A surface crowded with lysines poses a double problem: a binder must accommodate their charged tips while covering the nonpolar groups between them. The site studied here, on the HNH domain of Streptococcus thermophilus Cas9, mixed such lysines with leucine, isoleucine and tyrosine across helices and a loop.

Target sequence: TNQGKSNSQQRLKRLEKSLKELGSKILKENIPAKLSKIDNNALQNDRLYLYYLQNGKDMYTGDDLDIDRLSNYDIDHIIPQAFLKDNSIDNKVLVSSASNRGKSDDFPSLEVVKKRKTFWYQLLKSKLISQRKFDNLTKAERGGLLPEDKAGFIQRQL

Starting minibinder, 92 residues: GEEEAREDERQILEEMVKFFKEEKEEILAHYAKTGDAKEAFEDLAQLYKDTSNVEAEFKEMLAEFGEPETKEYIKQLQDLKAELKKLMKALQ

In silico complex, binder last:
Amino acid sequence: TNQGKSNSQQRLKRLEKSLKELGSKILKENIPAKLSKIDNNALQNDRLYLYYLQNGKDMYTGDDLDIDRLSNYDIDHIIPQAFLKDNSIDNKVLVSSASNRGKSDDFPSLEVVKKRKTFWYQLLKSKLISQRKFDNLTKAERGGLLPEDKAGFIQRQL
Amino acid sequence: GEEEAREDERQILEEMVKFFKEEKEEILAHYAKTGDAKEAFEDLAQLYKDTSNVEAEFKEMLAEFGEPETKEYIKQLQDLKAELKKLMKALQ
């Protein structure tokens, strides 16, 4: 649709802007060559967009994702949907299995955070994830899902 | 312009190095509260691995783009790695 094409073009502009910053230098992988060959409408696909935003890496394990097998992967919500209905890219990660997060009813586990925090910080500095996304990904360092978080989620939904 | 782009690059490299130094301090502060040497060792080992990966990335940037300030940040990462190794040995 025209809305979907506009969304894909906005996503392409975001990725191109991030690649013109120092992001590609910091992340080791050279995504720009692959991005230049993308069909203009392809980035309507959340899996493909997340693939590029994550520099082709599984967000929880760090393993390489295969761009030709994106349908085999999970889109996982950082804030579980049981607590907040947030379907934005800011709350989504592409991973080989959502079970690698740890508990399904909490933020990603402290074990995941300790393993991946450096990479997520590189994505943040490369402007491929927002500060909000980084903060939610690392929430386990600050106690994970707390009573005041549940109250705040209820307030936002009202 | 070119001067603003170089300043942005320098700032990002500086922030990455500062991030690793701050992560070390947080690990040590947590250890001081818990006394859990095994956890501290494992956390320092992960930080050492991450610092090594970023050092390699900065070396590739230096080789490709030749910016002289990158050498300074590589040296700081190498100094941090040496310190991390001493801390890990002390916890064994």
């Amino acid at each position: 649709t025209n809305q979907g094409k506009s969304n894909s073009q906005q996503r392409l502009k975001r990725l191109e802007k991030s690649l013109k910053e120092l992001g590609s230098k910091i992340l080791k992988e050279n995504i720009p060559a692959k991005l230049s060959k993308i069909d203009n409408n392809a980035l309507q696909n959340d899996r493909l967009y997340l693939y590029y935003l994550q520099n082709g890496k599984d967000m929880y394990t760090g393993d390489d994702l295969d761009i030709d097998r994106l349908s085999n992967y999970d889109i996982d919500h950082i804030i579980p949907q049981a607590f907040l209905k947030d379907n934005s890219i800011d709350n989504k990660v592409l991973v080989s299995s959502a079970s690698n997060r740890g508990k399904s009813d909490d933020f990603p586990s402290l074990e995941v955070v300790k393993k991946r925090k450096t990479f997520w910080y590189q994505l943040l500095k490369s402007k491929l994830i927002s500060q909000r996304k980084f903060d939610n990904l690392t929430k386990a360092e600050r106690g994970g899902l707390l009573p005041e978080d549940k109250a705040g989620f209820i307030q936002r939904q009202l | 312009g070119e001067e603003e782009a170089r300043e942005d690059e320098r700032q990002i490299l500086e922030e990455m190095v500062k991030f690793f130094k701050e992560e070390k301090e947080e690990i040590l502060a947590h250890y001081a509260k818990t006394g859990d040497a095994k956890e501290a060792f494992e956390d320092l080992a992960q930080l050492y691995k991450d610092t090594s990966n970023v050092e390699a990335e900065f070396k590739e940037m230096l080789a490709e783009f030749g910016e002289p300030e990158t050498k300074e940040y590589i040296k700081q990462l190498q100094d941090l790695k040496a310190e991390l190794k001493k801390l890990m040995k002390a916890l064994q």

Every structure and binding outcome described here was computed rather than measured.

The binder presented two helices. On the first, I12 lay against target L22 and I26, M16 against target Y121 and Q122, and F19 against target K117, T118 and Y121. Acidic residues on both helices paired with target lysines. Each mutant was compared with the best design so far, called the template.

## Mutant 1: E9R+K21R+M61I

The predicted verdict on E9R+K21R+M61I was probably reduced binding. Binder E9 had touched target L22 and formed a salt bridge with target K25, whereas R9 only grazed target E21. Binder I61 still met target K25, and binder position 21 made no lasting contact. The lost charge pair may have mattered, but no change was isolated. The template was kept.

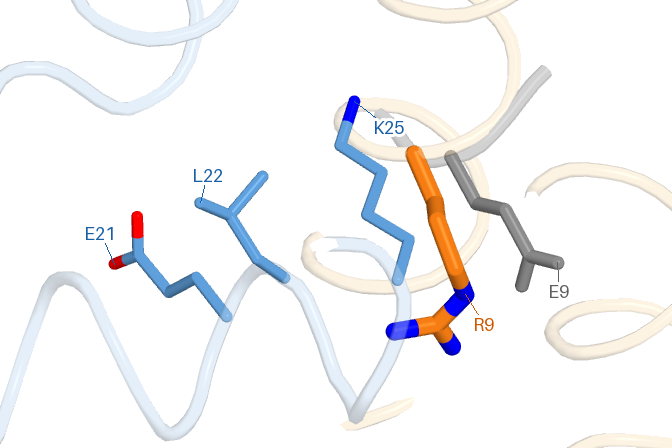
E9R near target E21, L22 and K25, with the old side chain gray, the new one orange and target residues blue. In every panel, a dashed line is a polar contact in that particular model; the description keeps to bonds found in a majority of the models.

## Mutant 2: I12V+M16T+E57D

With I12V+M16T+E57D, predicted affinity fell sharply, and the mutant was dropped. Three contacting side chains were shortened, including E57, which had hydrogen-bonded to target Q122. They may no longer have reached their partners, although no reliable pose emerged to show this.

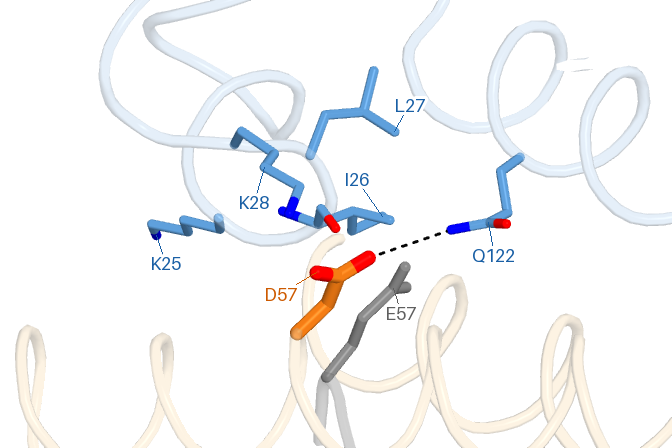
E57D near target K25, I26, K28 and Q122.

## Mutant 3: Q46W

Q46W amounted to a predicted downgrade to binding and was not retained. Both glutamine and tryptophan rested on target K115 from the second helix, but binder D43 stopped packing against target K114. The bulky indole may have disturbed its neighbor, and new hydrogen bonds from binder E57 to the target backbone apparently did not compensate.

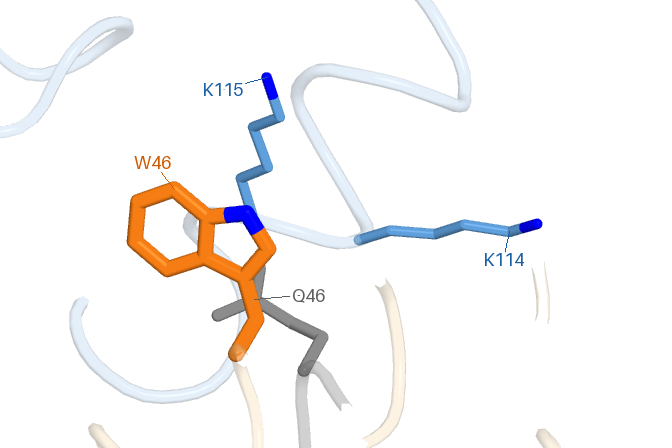
Q46W beside target K114 and K115.

## Mutant 4: E9T+E15Y+F20T

With E9T+E15Y+F20T in place, the binder was expected to bind far worse, so the template stood. The changes removed the carboxylates paired with target K25 and K125 and the ring lying on target T118. The resulting pose was too uncertain to apportion the damage.

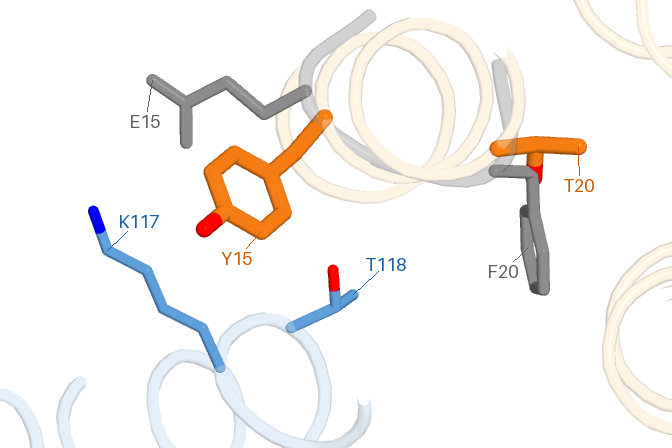
E15Y+F20T with target K117 and T118, the old binder superimposed on the new pose.

## Mutant 5: E23M+E39H+D43E

The computed verdict on E23M+E39H+D43E was greatly reduced binding, with no dependable pose. Binder E23 had formed a salt bridge with target K117, while E39 and D43 shared target K114. Removing two charges and lengthening the third side chain plausibly disrupted this network. The template kept all three acids.

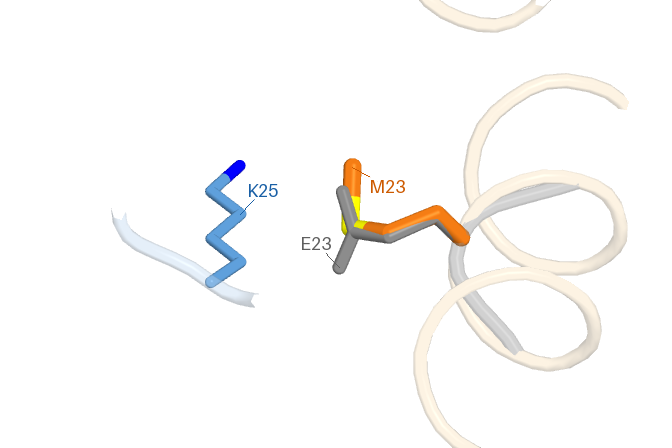
E23M with target K25, the old binder superimposed on the new pose.

## Mutant 6: D8K+E60Q

With D8K+E60Q, modelled affinity rose. Binder D8 had lacked a stable partner, but K8 reached target L22, presumably because lysine's methylene chain can lie against leucine. On the second helix, Q60 gave up a marginal contact with target K28. Their contributions were not separated, and both entered the template.

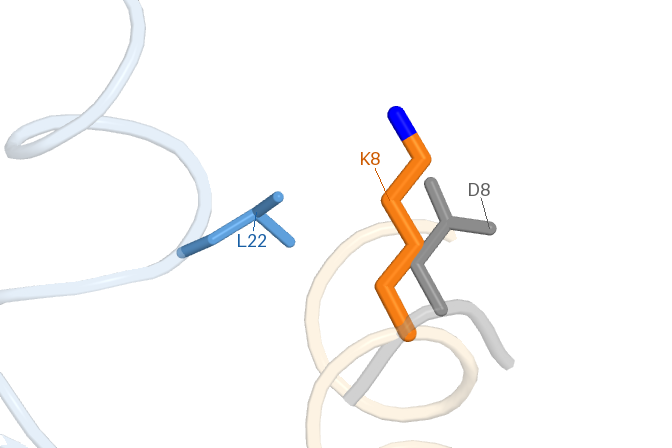
D8K beside target L22.

## Mutant 7: K8V+F19Y

K8V+F19Y was roughly neutral for predicted binding and was not adopted. Y19 preserved the ring's contacts and added hydrogen bonds to target T118, while position 8 shifted from target L22 to E21. Meanwhile, binder E9 lost its salt bridge and I12 left target L22 and I26, so gains and losses may have cancelled.

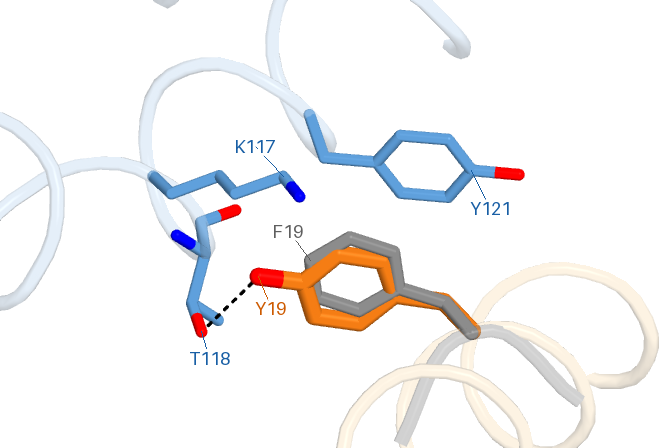
F19Y among target K117, T118 and Y121.

## Mutant 8: F20L

Carrying F20L, the binder was predicted to bind better, and it became the template. Phenylalanine had pressed against target T118 from the first helix, whereas the smaller leucine only brushed it. The contacts did not explain the gain.

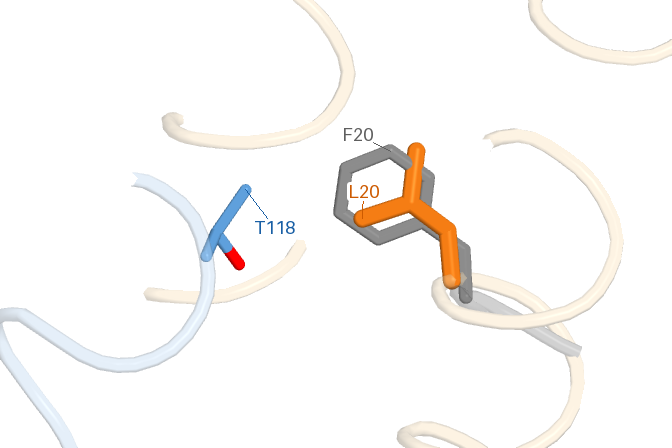
F20L beside target T118.

## Mutant 9: E9R+E15D+E26K

For E9R+E15D+E26K, the predicted verdict was improved binding, and all three changes were carried forward. R9 left target K25 for target E21, which also gained a salt bridge from binder K8. D15 preserved the pairing with target K125. K26, however, replaced a salt bridge to target K117 with a nearby like charge.

Better complementarity around target E21 may have outweighed that repulsion. E9R had also appeared in mutant 1, so it could not be credited independently of its context.

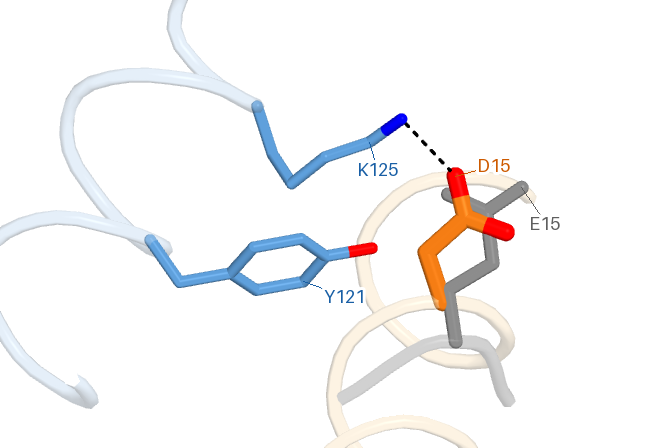
E15D near target Y121 and K125.

## Mutant 10: F19L+E23I

With F19L+E23I, computed affinity dropped steeply, and neither change was kept. The binder lost both the aromatic ring against target K117, T118 and Y121 and the carboxylate paired with target K117. Either loss might explain why no credible pose remained.

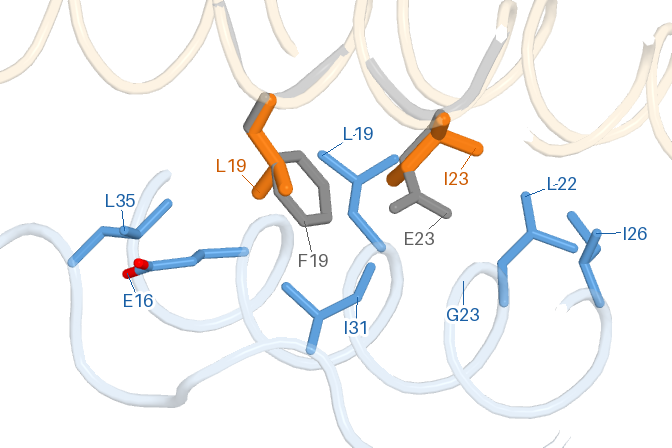
F19L+E23I with target L19, L22, I26 and neighbors, the old binder superimposed on the new pose.

## Mutant 11: K21R+E22R+E57S

K21R+E22R+E57S counted as neutral for modelled binding, leaving the template unchanged. Binder positions 21 and 22 had no steady partners before or after. E57 had touched target I26 and hydrogen-bonded to target Q122, whereas S57 bonded to the backbone of target K25, perhaps an even exchange.

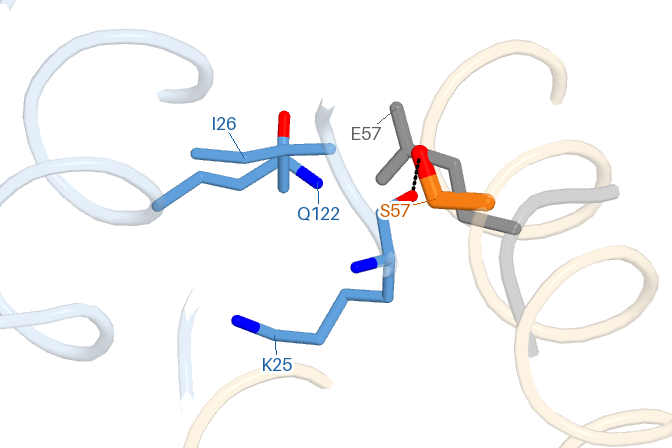
E57S near target K25, I26 and Q122.

## Mutant 12: F19V

With F19V alone, the binder was expected to bind far worse and could not be placed reliably. Short, branched valine probably could not span target K117, T118 and Y121 as the flat ring had. This single change isolated the importance of F19, which stayed in the template.

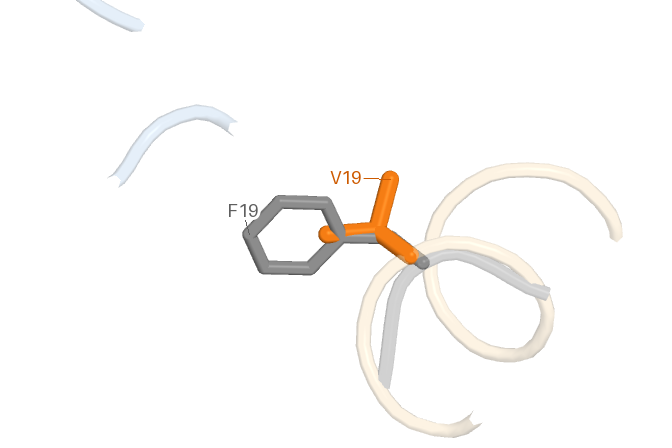
F19V, the old binder superimposed on the new pose, with no target residue close enough to draw.

## Mutant 13: P68E

The verdict on P68E was essentially unchanged predicted binding, and proline was retained. Neither side chain at this third-helix position engaged the target steadily. Binder E57, Q60 and M61 lost packing against target K25 or I26 at no evident cost.

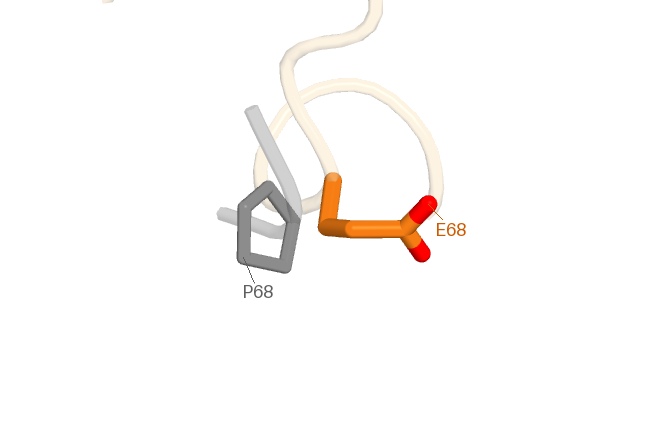
P68E, with no target residue close enough to draw.

## Mutant 14: M16A+F19Y

With M16A+F19Y, predicted affinity fell far below that of the template, which was kept. Y19 held the ring's contacts, but A16 no longer reached target Y121 and Q122, and binder D15 lost target K125. Because tyrosine had been tolerated in mutant 7, removing methionine's long nonpolar chain was the likelier cause.

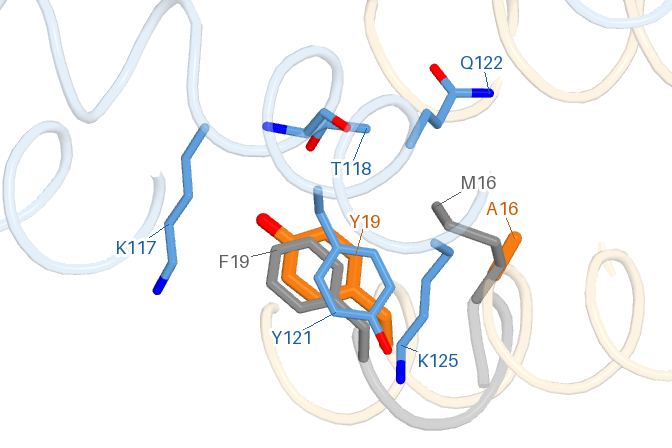
M16A+F19Y among target K117, T118, Y121, Q122 and K125.

## Mutant 15: R9Y+M16Y+E57W

R9Y+M16Y+E57W represented a downgrade to computed binding and was set aside. Y9 lost contact with target E21, Y16 added target K125 to methionine's contacts, and W57 moved from target I26 and Q122 to target E21 and L22. The pose shifted and binder K8 lost its salt bridge, suggesting that the rings fitted only by displacing the binder.

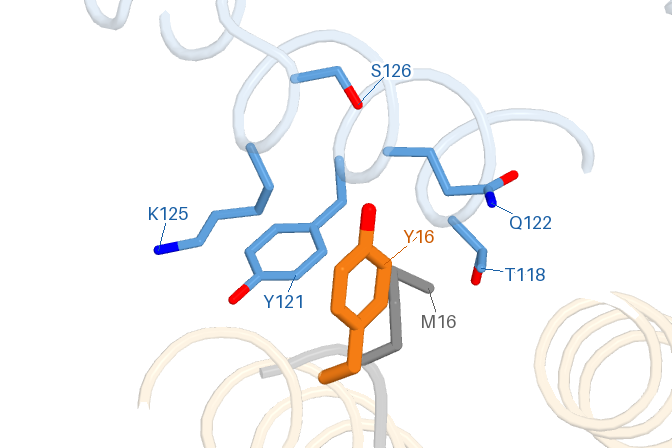
M16Y near target Y121, Q122 and K125.

## Mutant 16: I12F

With I12F in place, the binder was predicted to bind slightly better, and the change was kept. In the template, I12 had touched only target K125, whereas F12 spanned target L22, I26, Q122 and K125. The larger ring plausibly filled the space between the target's helices and loop. Binder R9 also gained a hydrogen bond to the backbone of target E21.

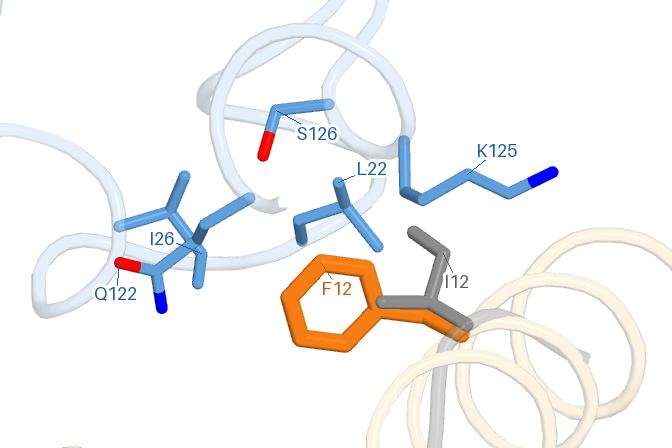
I12F among target L22, I26, Q122, K125 and S126.

## What the site favored

The best design was mutant 16, which carried D8K+E9R+I12F+E15D+F20L+E26K+E60Q. It was predicted to bind far better than the start, through a confidently modelled interface.

Final sequence: GEEEAREKRRQFLEDMVKFLKEEKEKILAHYAKTGDAKEAFEDLAQLYKDTSNVEAEFKQMLAEFGEPETKEYIKQLQDLKAELKKLMKALQ

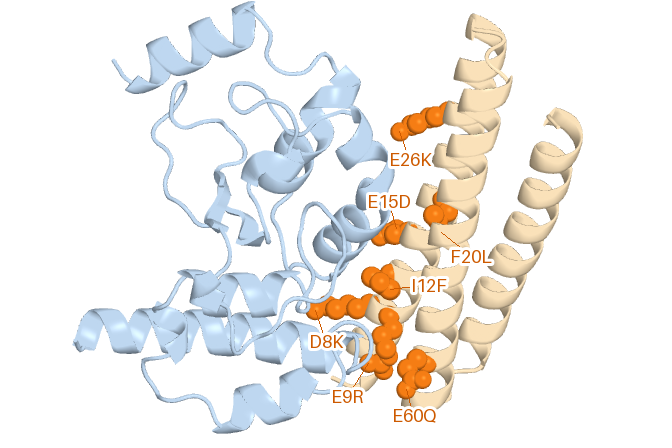
The final complex, with the target pale blue, the binder pale orange and side chains differing from the start as orange spheres.

The predictions favored a nonpolar ridge on the binder's first helix: phenylalanine at 12, methionine at 16 against target Y121 and Q122, and, most clearly, an aromatic ring at 19 across target K117, T118 and Y121. Leucine was preferred to phenylalanine at 20.

Around this ridge, the favored designs matched charges. Binder D15 paired with target K125, E23 with target K117, and E39 and D43 with target K114, while basic K8 and R9 faced target E21. Binder D50 and E57 supplied hydrogen bonds to target T118 and Q122.

The predictions argued against small residues at 16 or 19, tryptophan at 46, and combinations that stripped away several paired acids or introduced several bulky rings at once.